# Nanobody edits against a TfoX/Sxy family protein

The target is a TfoX/Sxy family protein from Xanthomonadaceae.

Target sequence: MSADLIGHLRDLFAPMGTLTARAMFGGHGLYLDGLLVGVFIEDALYLKVDAHTQPDFEAAGCAPYVYGLTDKPLTMSYWSVPEDAMDSPQAMQPWARRAIEAALRKPVKKPAARKPRGRTR

Starting nanobody, numbered sequentially along its chain: QLQLVESGGGLVQPGGSLRLSCEASGFIFGLNRMAWYRQAPGKQRELVAFISIDGRAKYADSVKGRFTISRDNAKNTVYLQMNSLRPEDTAIYYCAKIRQGGSPNDVSYWGKGTPVTVSS

Structure prediction before any mutation:
């Protein structure tokens, strides 16, 4: 990811925390203070969504990132953002907040050091 | 207050060159894919050139090798250098902001257009 692109993304999310990016699936995972809140893939931003927040994204005309084969597509828990959210940090804030909330609602408890609980489904 | 303002169109002879500019405001330019479209009289608006956030370009077959799209993120400007112009390039040329999460043909905002006429 270019320094120019990450700089713009950092500016967009600045009110919400420090944004970092890590390589992930032909794109980048986006982390706010270590919390994975989105992905930047195929030149577009997608934010973490769960069942609580999905109606808001649907009502705004957003769509899930579709991954996988055409005859058996997999949707990820990441959805596009409204166009105006990309215009300013202020416009992004309500969507970034929803992504943070969705990401925090999936805590993984690991009481045993060598037996992490898998991803919940 | 989203704006896309095209300039640089005009009348040119076949084989000539023009450079179109599109100055953007009201959004974070460096986070958005951009494109040039054109519409000739009686035809549908068609994609001419597309440019990604990091400057990678794609072109319609009819202009490949003759047109070059570029962007200057510091000036919030996208360009279309048009060389070896032909009468069939005559059209209104539109700057376009590409919708987040959509295909390159999914335009979220159109400029007003700048006319280009190529005639002998």
């Amino acid at each position: 990811m270019s320094a120019d692109l990450i700089g713009h993304l950092r500016d967009l999310f600045a009110p919400m925390g420090t944004l970092t990016a890590r390589a992930m699936f032909g794109g980048h995972g986006l982390y706010l203070d270590g919390l994975l809140v989105g992905v930047f893939i195929e030149d577009a931003l997608y934010l973490k969504v769960d069942a609580h927040t999905q109606p808001d994204f649907e009502a705004a005309g957003c769509a899930p990132y579709v991954y996988g084969l055409t005859d058996k597509p997999l949707t990820m828990s990441y959805w596009s953002v409204p166009e105006d959210a990309m215009d300013s940090p202020q416009a992004m804030q309500p969507w970034a907040r929803r992504a943070i909330e969705a990401a925090l609602r999936k805590p993984v408890k690991k009481p045993a050091a060598r037996k992490p609980r898998g991803r919940t489904r | 207050q989203l704006q896309l303002v095209e300039s640089g169109g005009g009348l040119v002879q076949p084989g000539g060159s023009l450079r179109l500019s599109c100055e953007a405001s009201g959004f974070i330019f460096g986070l958005n894919r951009m494109a040039w479209y054109r519409q000739a009289p009686g035809k549908q608006r068609e994609l001419v050139a597309f440019i990604s956030i990091d400057g990678r370009a794609k072109y319609a077959d009819s202009v490949k090798g003759r047109f070059t799209i570029s962007r200057d993120n510091a000036k919030n400007t996208v360009y279309l250098q048009m060389n070896s112009l032909r009468p069939e390039d005559t059209a209104i040329y539109y700057c376009a902001k590409i919708r987040q999460g959509g295909s390159p043909n999914d335009v979220s905002y159109w400029g007003k257009g700048t006319p280009v006429t190529v005639s002998s």

All structures and binding outcomes here are computed predictions, with no experimental measurements behind them.

## 1. N32->H + R99->K

What N32->H + R99->K does is boost predicted binding over the starting design. In CDR1, N32 has no stable contact, whereas H32 rests against target M86. In CDR3, K99 only grazes target E83, where R99 packs, and binder K97 gains a salt bridge to target D87. The new contacts plausibly explain the gain, but neither edit can be credited alone. Both enter the template, the best design so far, on which each trial builds.

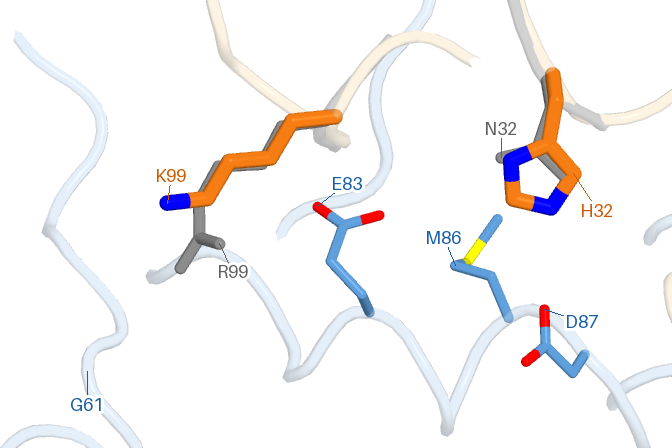
N32->H + R99->K, with old side chains in gray, new ones in orange, and target E83, M86 and D87 in blue. Throughout, dashed lines are the polar contacts of just the one model drawn; the text counts only contacts that most of the models share.

## 2. G30->R

Carrying G30->R, the binder is predicted to bind better than the template. The CDR1 glycine hardly reaches target H8. Arginine lies against target D4 and H8, hydrogen-bonds to S2 and forms a salt bridge with D4, while binder I53 gains contact with target L5. A long, positive side chain appears to suit this acidic spot. R30 joins the template.

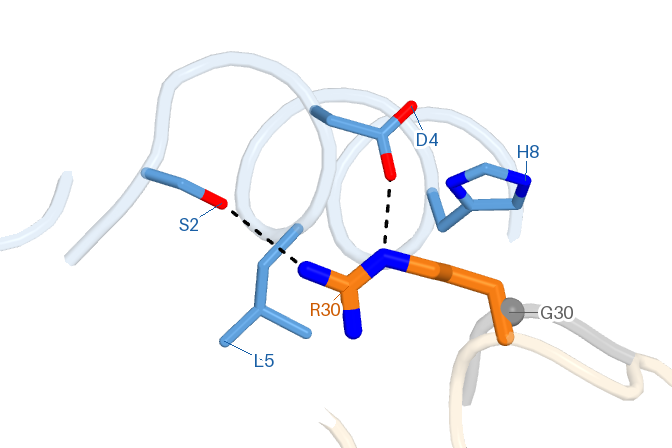
G30->R beside target S2, D4, L5 and H8.

## 3. I53->R

The I53->R variant is predicted to bind the target far worse. In CDR2, I53 sits against target L5, F40 and D43, and its backbone hydrogen-bonds to D43. Arginine yields no reliable pose. Although it could in principle pair with D43, the nonpolar L5 and F40 probably need a compact hydrophobic partner. I53 stays.

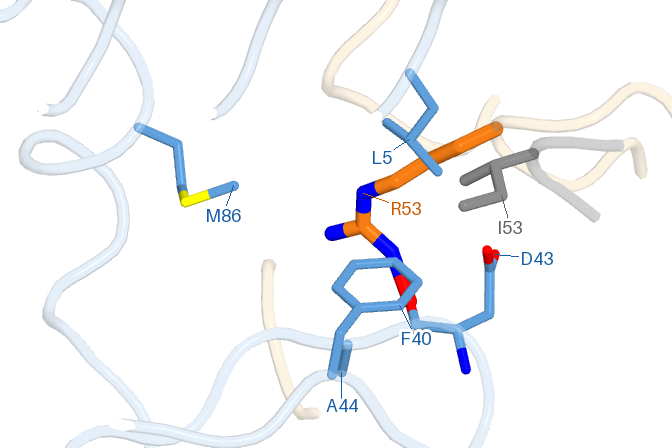
I53->R with target L5, F40 and D43.

## 4. D54->H

As a result of D54->H, computed affinity decreases sharply. Binder D54 lies near target D43, so removing its negative charge might seem helpful, yet the variant cannot be placed on the target with confidence. The contacts do not explain this loss. The template keeps D54.

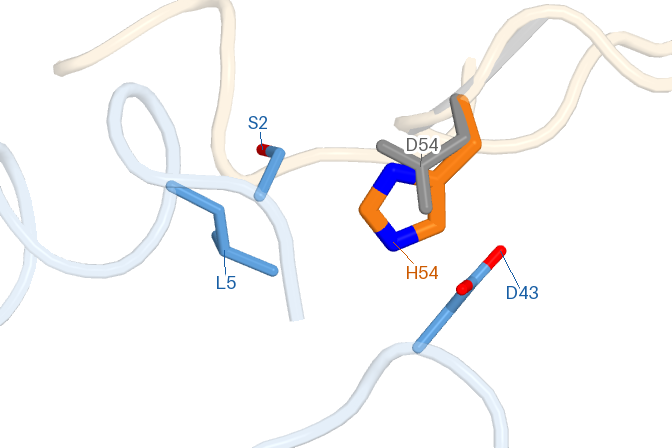
D54->H laid onto the earlier pose, near target S2, L5 and D43.

## 5. G26->L

G26->L is expected to make the nanobody a looser binder than the template. Both residues merely brush target D87, and binder S108 even gains a hydrogen bond to target E83. The contacts offer no explanation, though CDR1 may benefit from glycine's backbone freedom. The edit is dropped.

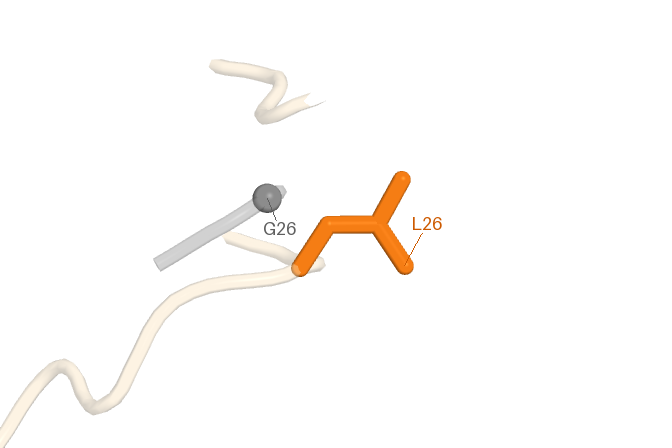
G26->L, with no target residue close enough to be drawn.

## 6. R30->E + S108->K

The sequence containing R30->E + S108->K is predicted to bind far more loosely. In the template, R30 pairs with target D4 and S108 touches target E83; the variant has no dependable pose. Glutamate facing D4 could turn attraction into repulsion, but this trial cannot separate the two edits. Neither is kept.

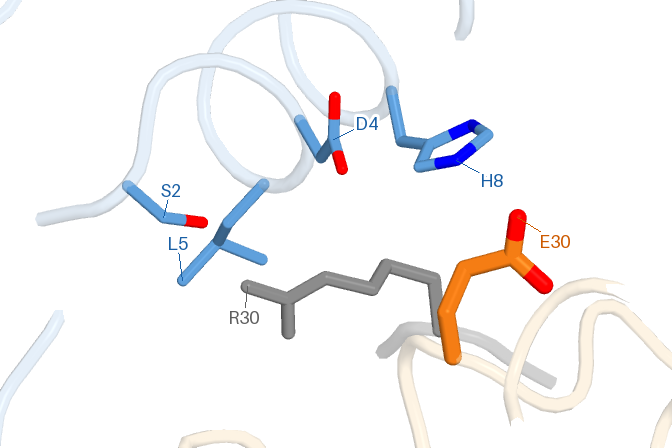
R30->E with target S2, D4, L5 and H8.

## 7. Q100->N

What Q100->N does, basically, is boost modelled binding. This CDR3 glutamine packs against target A44, E83 and M86, hydrogen-bonds to the backbone of L45, and bonds through its own backbone to E83. Asparagine preserves those bonds while trading packing on E83 for packing on L45. The same amide, one carbon shorter, seems to fit more snugly. N100 enters the template.

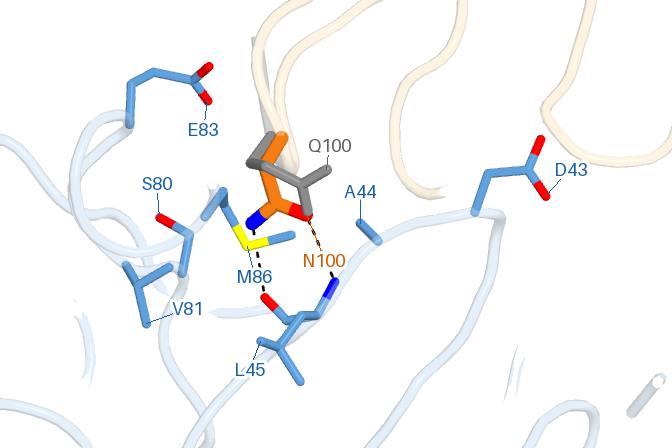
Q100->N among target A44, L45, E83 and M86.

## 8. R33->Y

Carrying R33->Y, the binder is expected to bind much worse than the template. R33 leans on target D43, whereas tyrosine leaves the complex without a trustworthy pose. A neutral ring probably complements this acidic surface less well than a flexible, positive side chain. R33 remains.

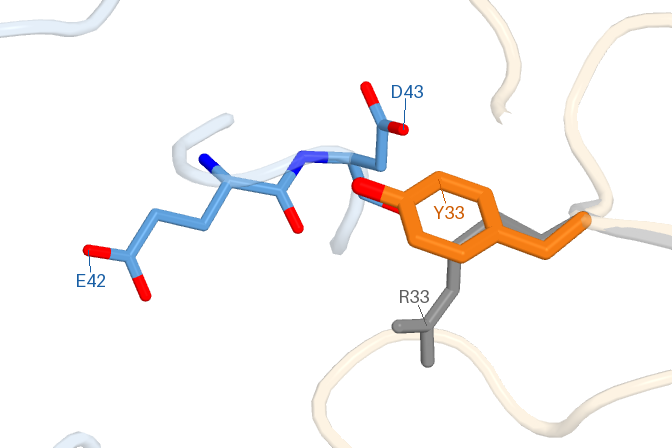
R33->Y laid onto the earlier pose, beside target E42 and D43.

## 9. N100->S

The N100->S variant binds the target far worse in the prediction. Serine retains the backbone hydrogen bond to target E83 but loses the bond to L45 and the packing against A44, L45 and M86. Binder K99 also stops packing against target E83. Serine is apparently too short to stand in for an amide, and N100 is retained.

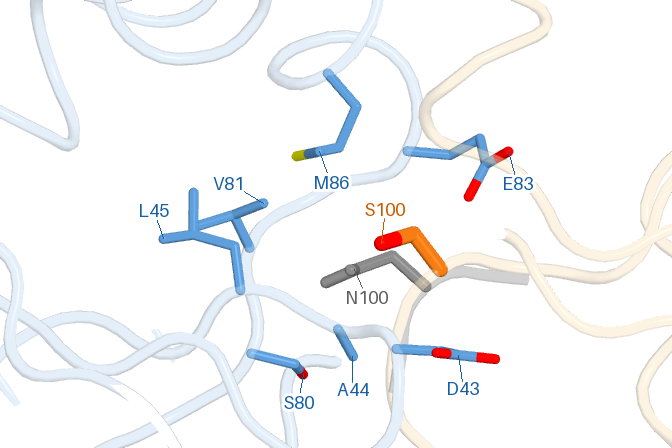
N100->S among target A44, L45, E83 and M86.

## 10. L31->H

As a result of L31->H, predicted affinity falls steeply. L31 nestles among target H8, L9 and M86, while histidine holds only H8. Binder F27, R30 and I53 also lose contacts with target D87, S2 and L5, respectively. A polar ring in this largely hydrophobic site seems to unsettle the surrounding interface. L31 stays.

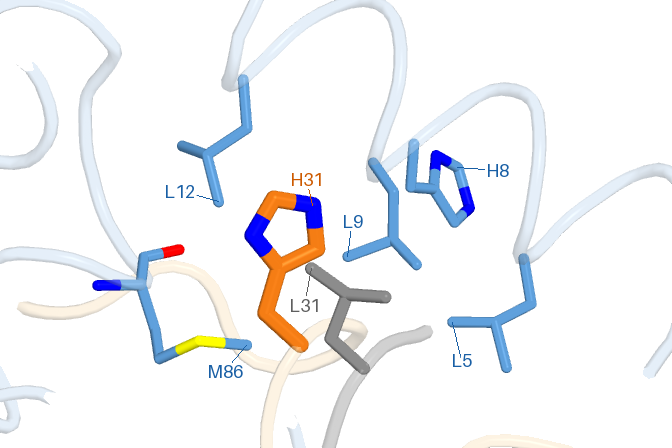
L31->H with target H8, L9 and M86.

## 11. R33->L

R33->L is predicted to make the nanobody a far looser binder than the template. Leucine scarcely meets target D43, against which arginine packs. Binder I53 loses its backbone bond to D43, and binder K99 its packing against target E83. Together with the tyrosine result, this suggests a need for arginine's reach, its charge, or both. The edit is discarded.

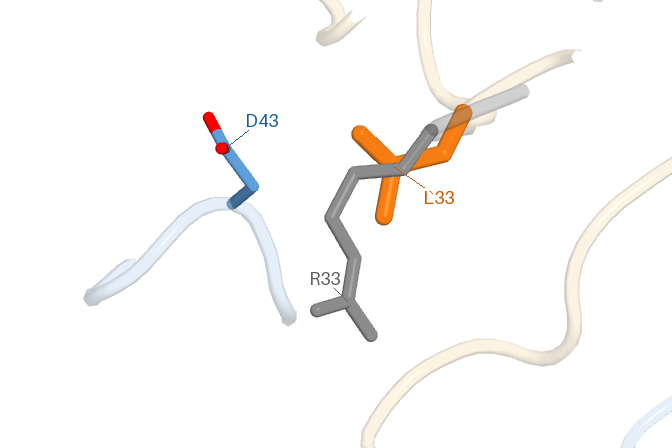
R33->L beside target D43.

## 12. S108->K

The sequence containing S108->K is computed to bind more loosely. Lysine touches target E83 as serine does, but binder K97 loses its salt bridge to E83. The added positive charge may disturb an existing pair without replacing it. The loss is milder than in trial 6, suggesting that R30->E contributes there, although the templates differ. S108 remains.

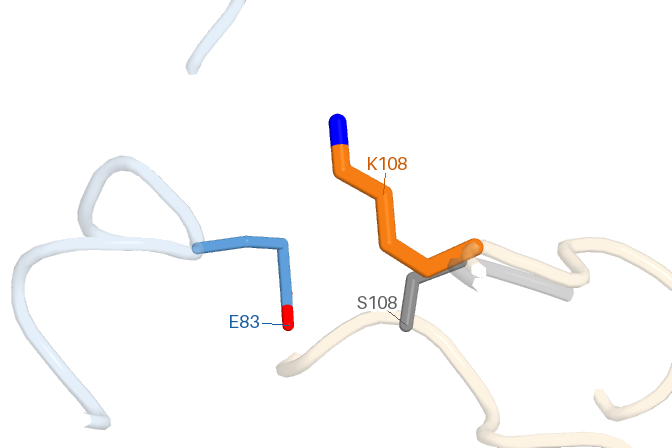
S108->K beside target E83.

## 13. L31->I

What L31->I does is reduce predicted binding. Isoleucine keeps target H8 and M86 but misses L9. Binder F27 loses its packing with target D87, and binder R30 loses its bond to target S2 and its packing with D4. Isoleucine costs less than histidine, so hydrophobicity probably helps, but leucine's shape seems to matter too. The template is unchanged.

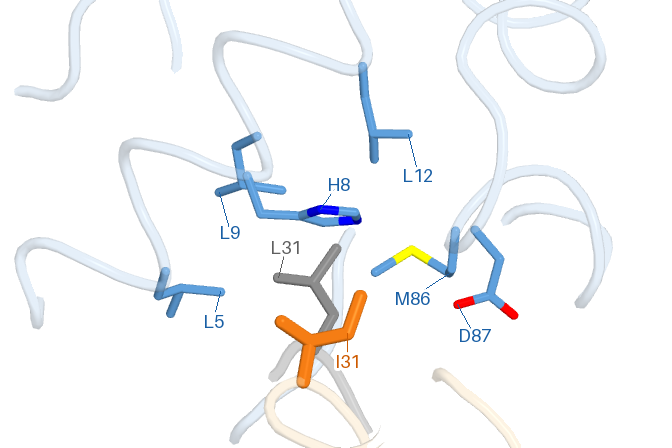
L31->I with target H8, L9, M86 and D87.

## 14. F27->L

Carrying F27->L, the binder is modelled as binding better than the template. F27 rests on target D87, whereas leucine only skims it. Reduced contact does not itself explain the gain; perhaps a smaller side chain lets CDR1 settle more comfortably. L27 is carried forward.

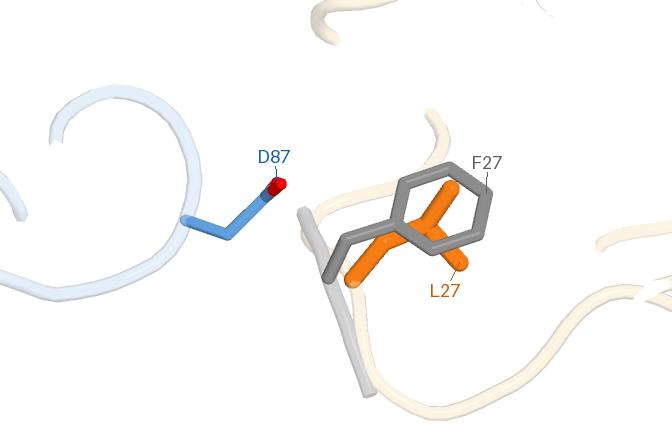
F27->L beside target D87.

## 15. I28->K

The I28->K variant is predicted to bind the target about as well as the template. Lysine exchanges target H8 for L12, keeping both the packing and the backbone hydrogen bond with D87. Binder R30 and H32 lose packing against target D4 and D87, respectively. The changes seem to balance, and I28 stays.

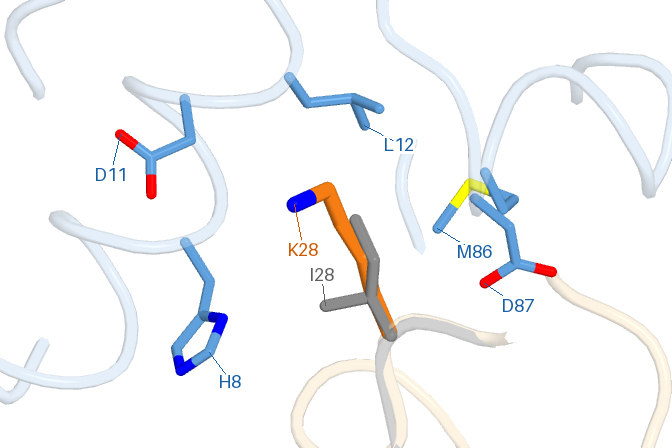
I28->K with target H8, L12 and D87.

## 16. I28->L

As a result of I28->L, expected affinity decreases greatly. Like lysine, leucine moves from target H8 to L12 and still touches D87, but it loses the backbone hydrogen bond to D87. The comparison suggests that preserving this bond matters more than conserving side-chain hydrophobicity. The edit is not kept.

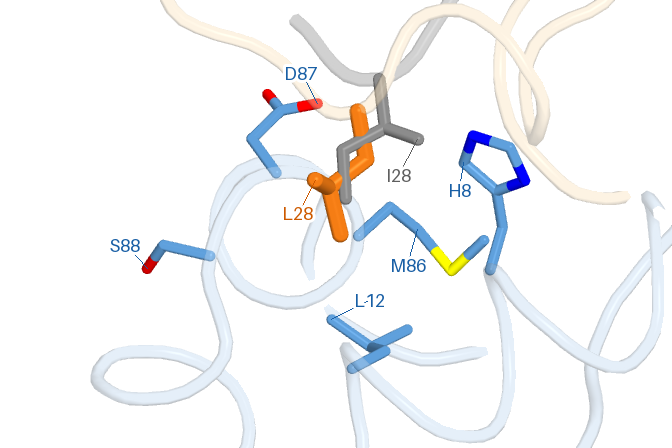
I28->L with target H8, L12, M86 and D87.

## 17. I53->H

I53->H is predicted to make the nanobody a much looser binder than the template. Histidine retains isoleucine's contacts with target F40 and D43 but loses L5. As with arginine, a polar group appears poorly matched to this hydrophobic patch. I53 remains.

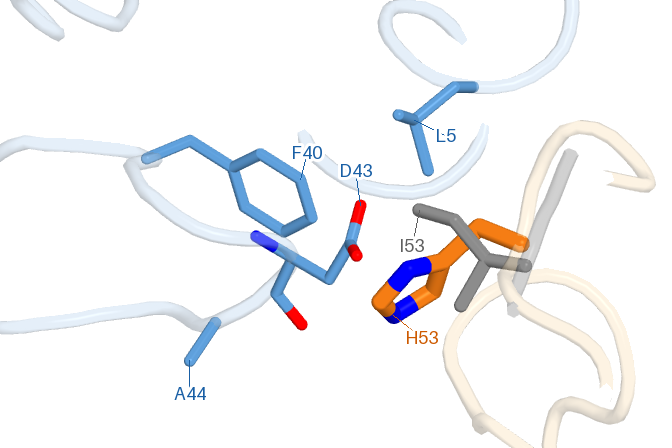
I53->H with target L5, F40, D43 and A44.

## The final design

The best design is the template from trial 14, carrying F27->L + G30->R + N32->H + R99->K + Q100->N. It is predicted to bind far better than the starting nanobody, and its interface is modelled with confidence.

Final sequence: QLQLVESGGGLVQPGGSLRLSCEASGLIFRLHRMAWYRQAPGKQRELVAFISIDGRAKYADSVKGRFTISRDNAKNTVYLQMNSLRPEDTAIYYCAKIKNGGSPNDVSYWGKGTPVTVSS

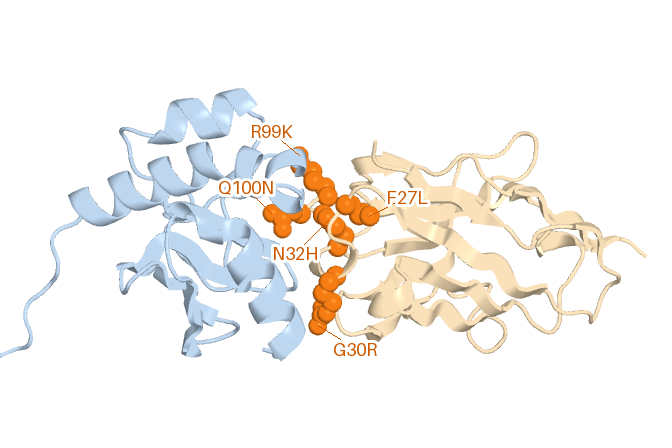
The final complex, with the target pale blue, the binder pale orange, and side chains that differ from the start as orange spheres.

## What this target wants

The predictions favor aliphatic side chains on the hydrophobic patches: binder L31 against target H8, L9 and M86, and binder I53 against target L5 and F40. At binder position 100, they favor a short amide that reaches the backbone of target L45.

Around these, basic side chains meet an acidic surface, with binder R30, R33 and K97 facing target D4, D43 and E83, respectively. Target D87 hydrogen-bonds with the backbone of binder I28 and with binder H32, although H32 is never tested apart from K99. Leucine is preferred to phenylalanine at binder position 27.

The predictions argue against histidine at binder positions 31 and 53, arginine at 53, serine at 100, hydrophobic replacements for R33, and lysine at 108. They also favor keeping binder G26 and D54, for reasons the contacts leave open. Even exchanging leucine and isoleucine is costly at positions 28 and 31, so shape appears to count alongside chemical class.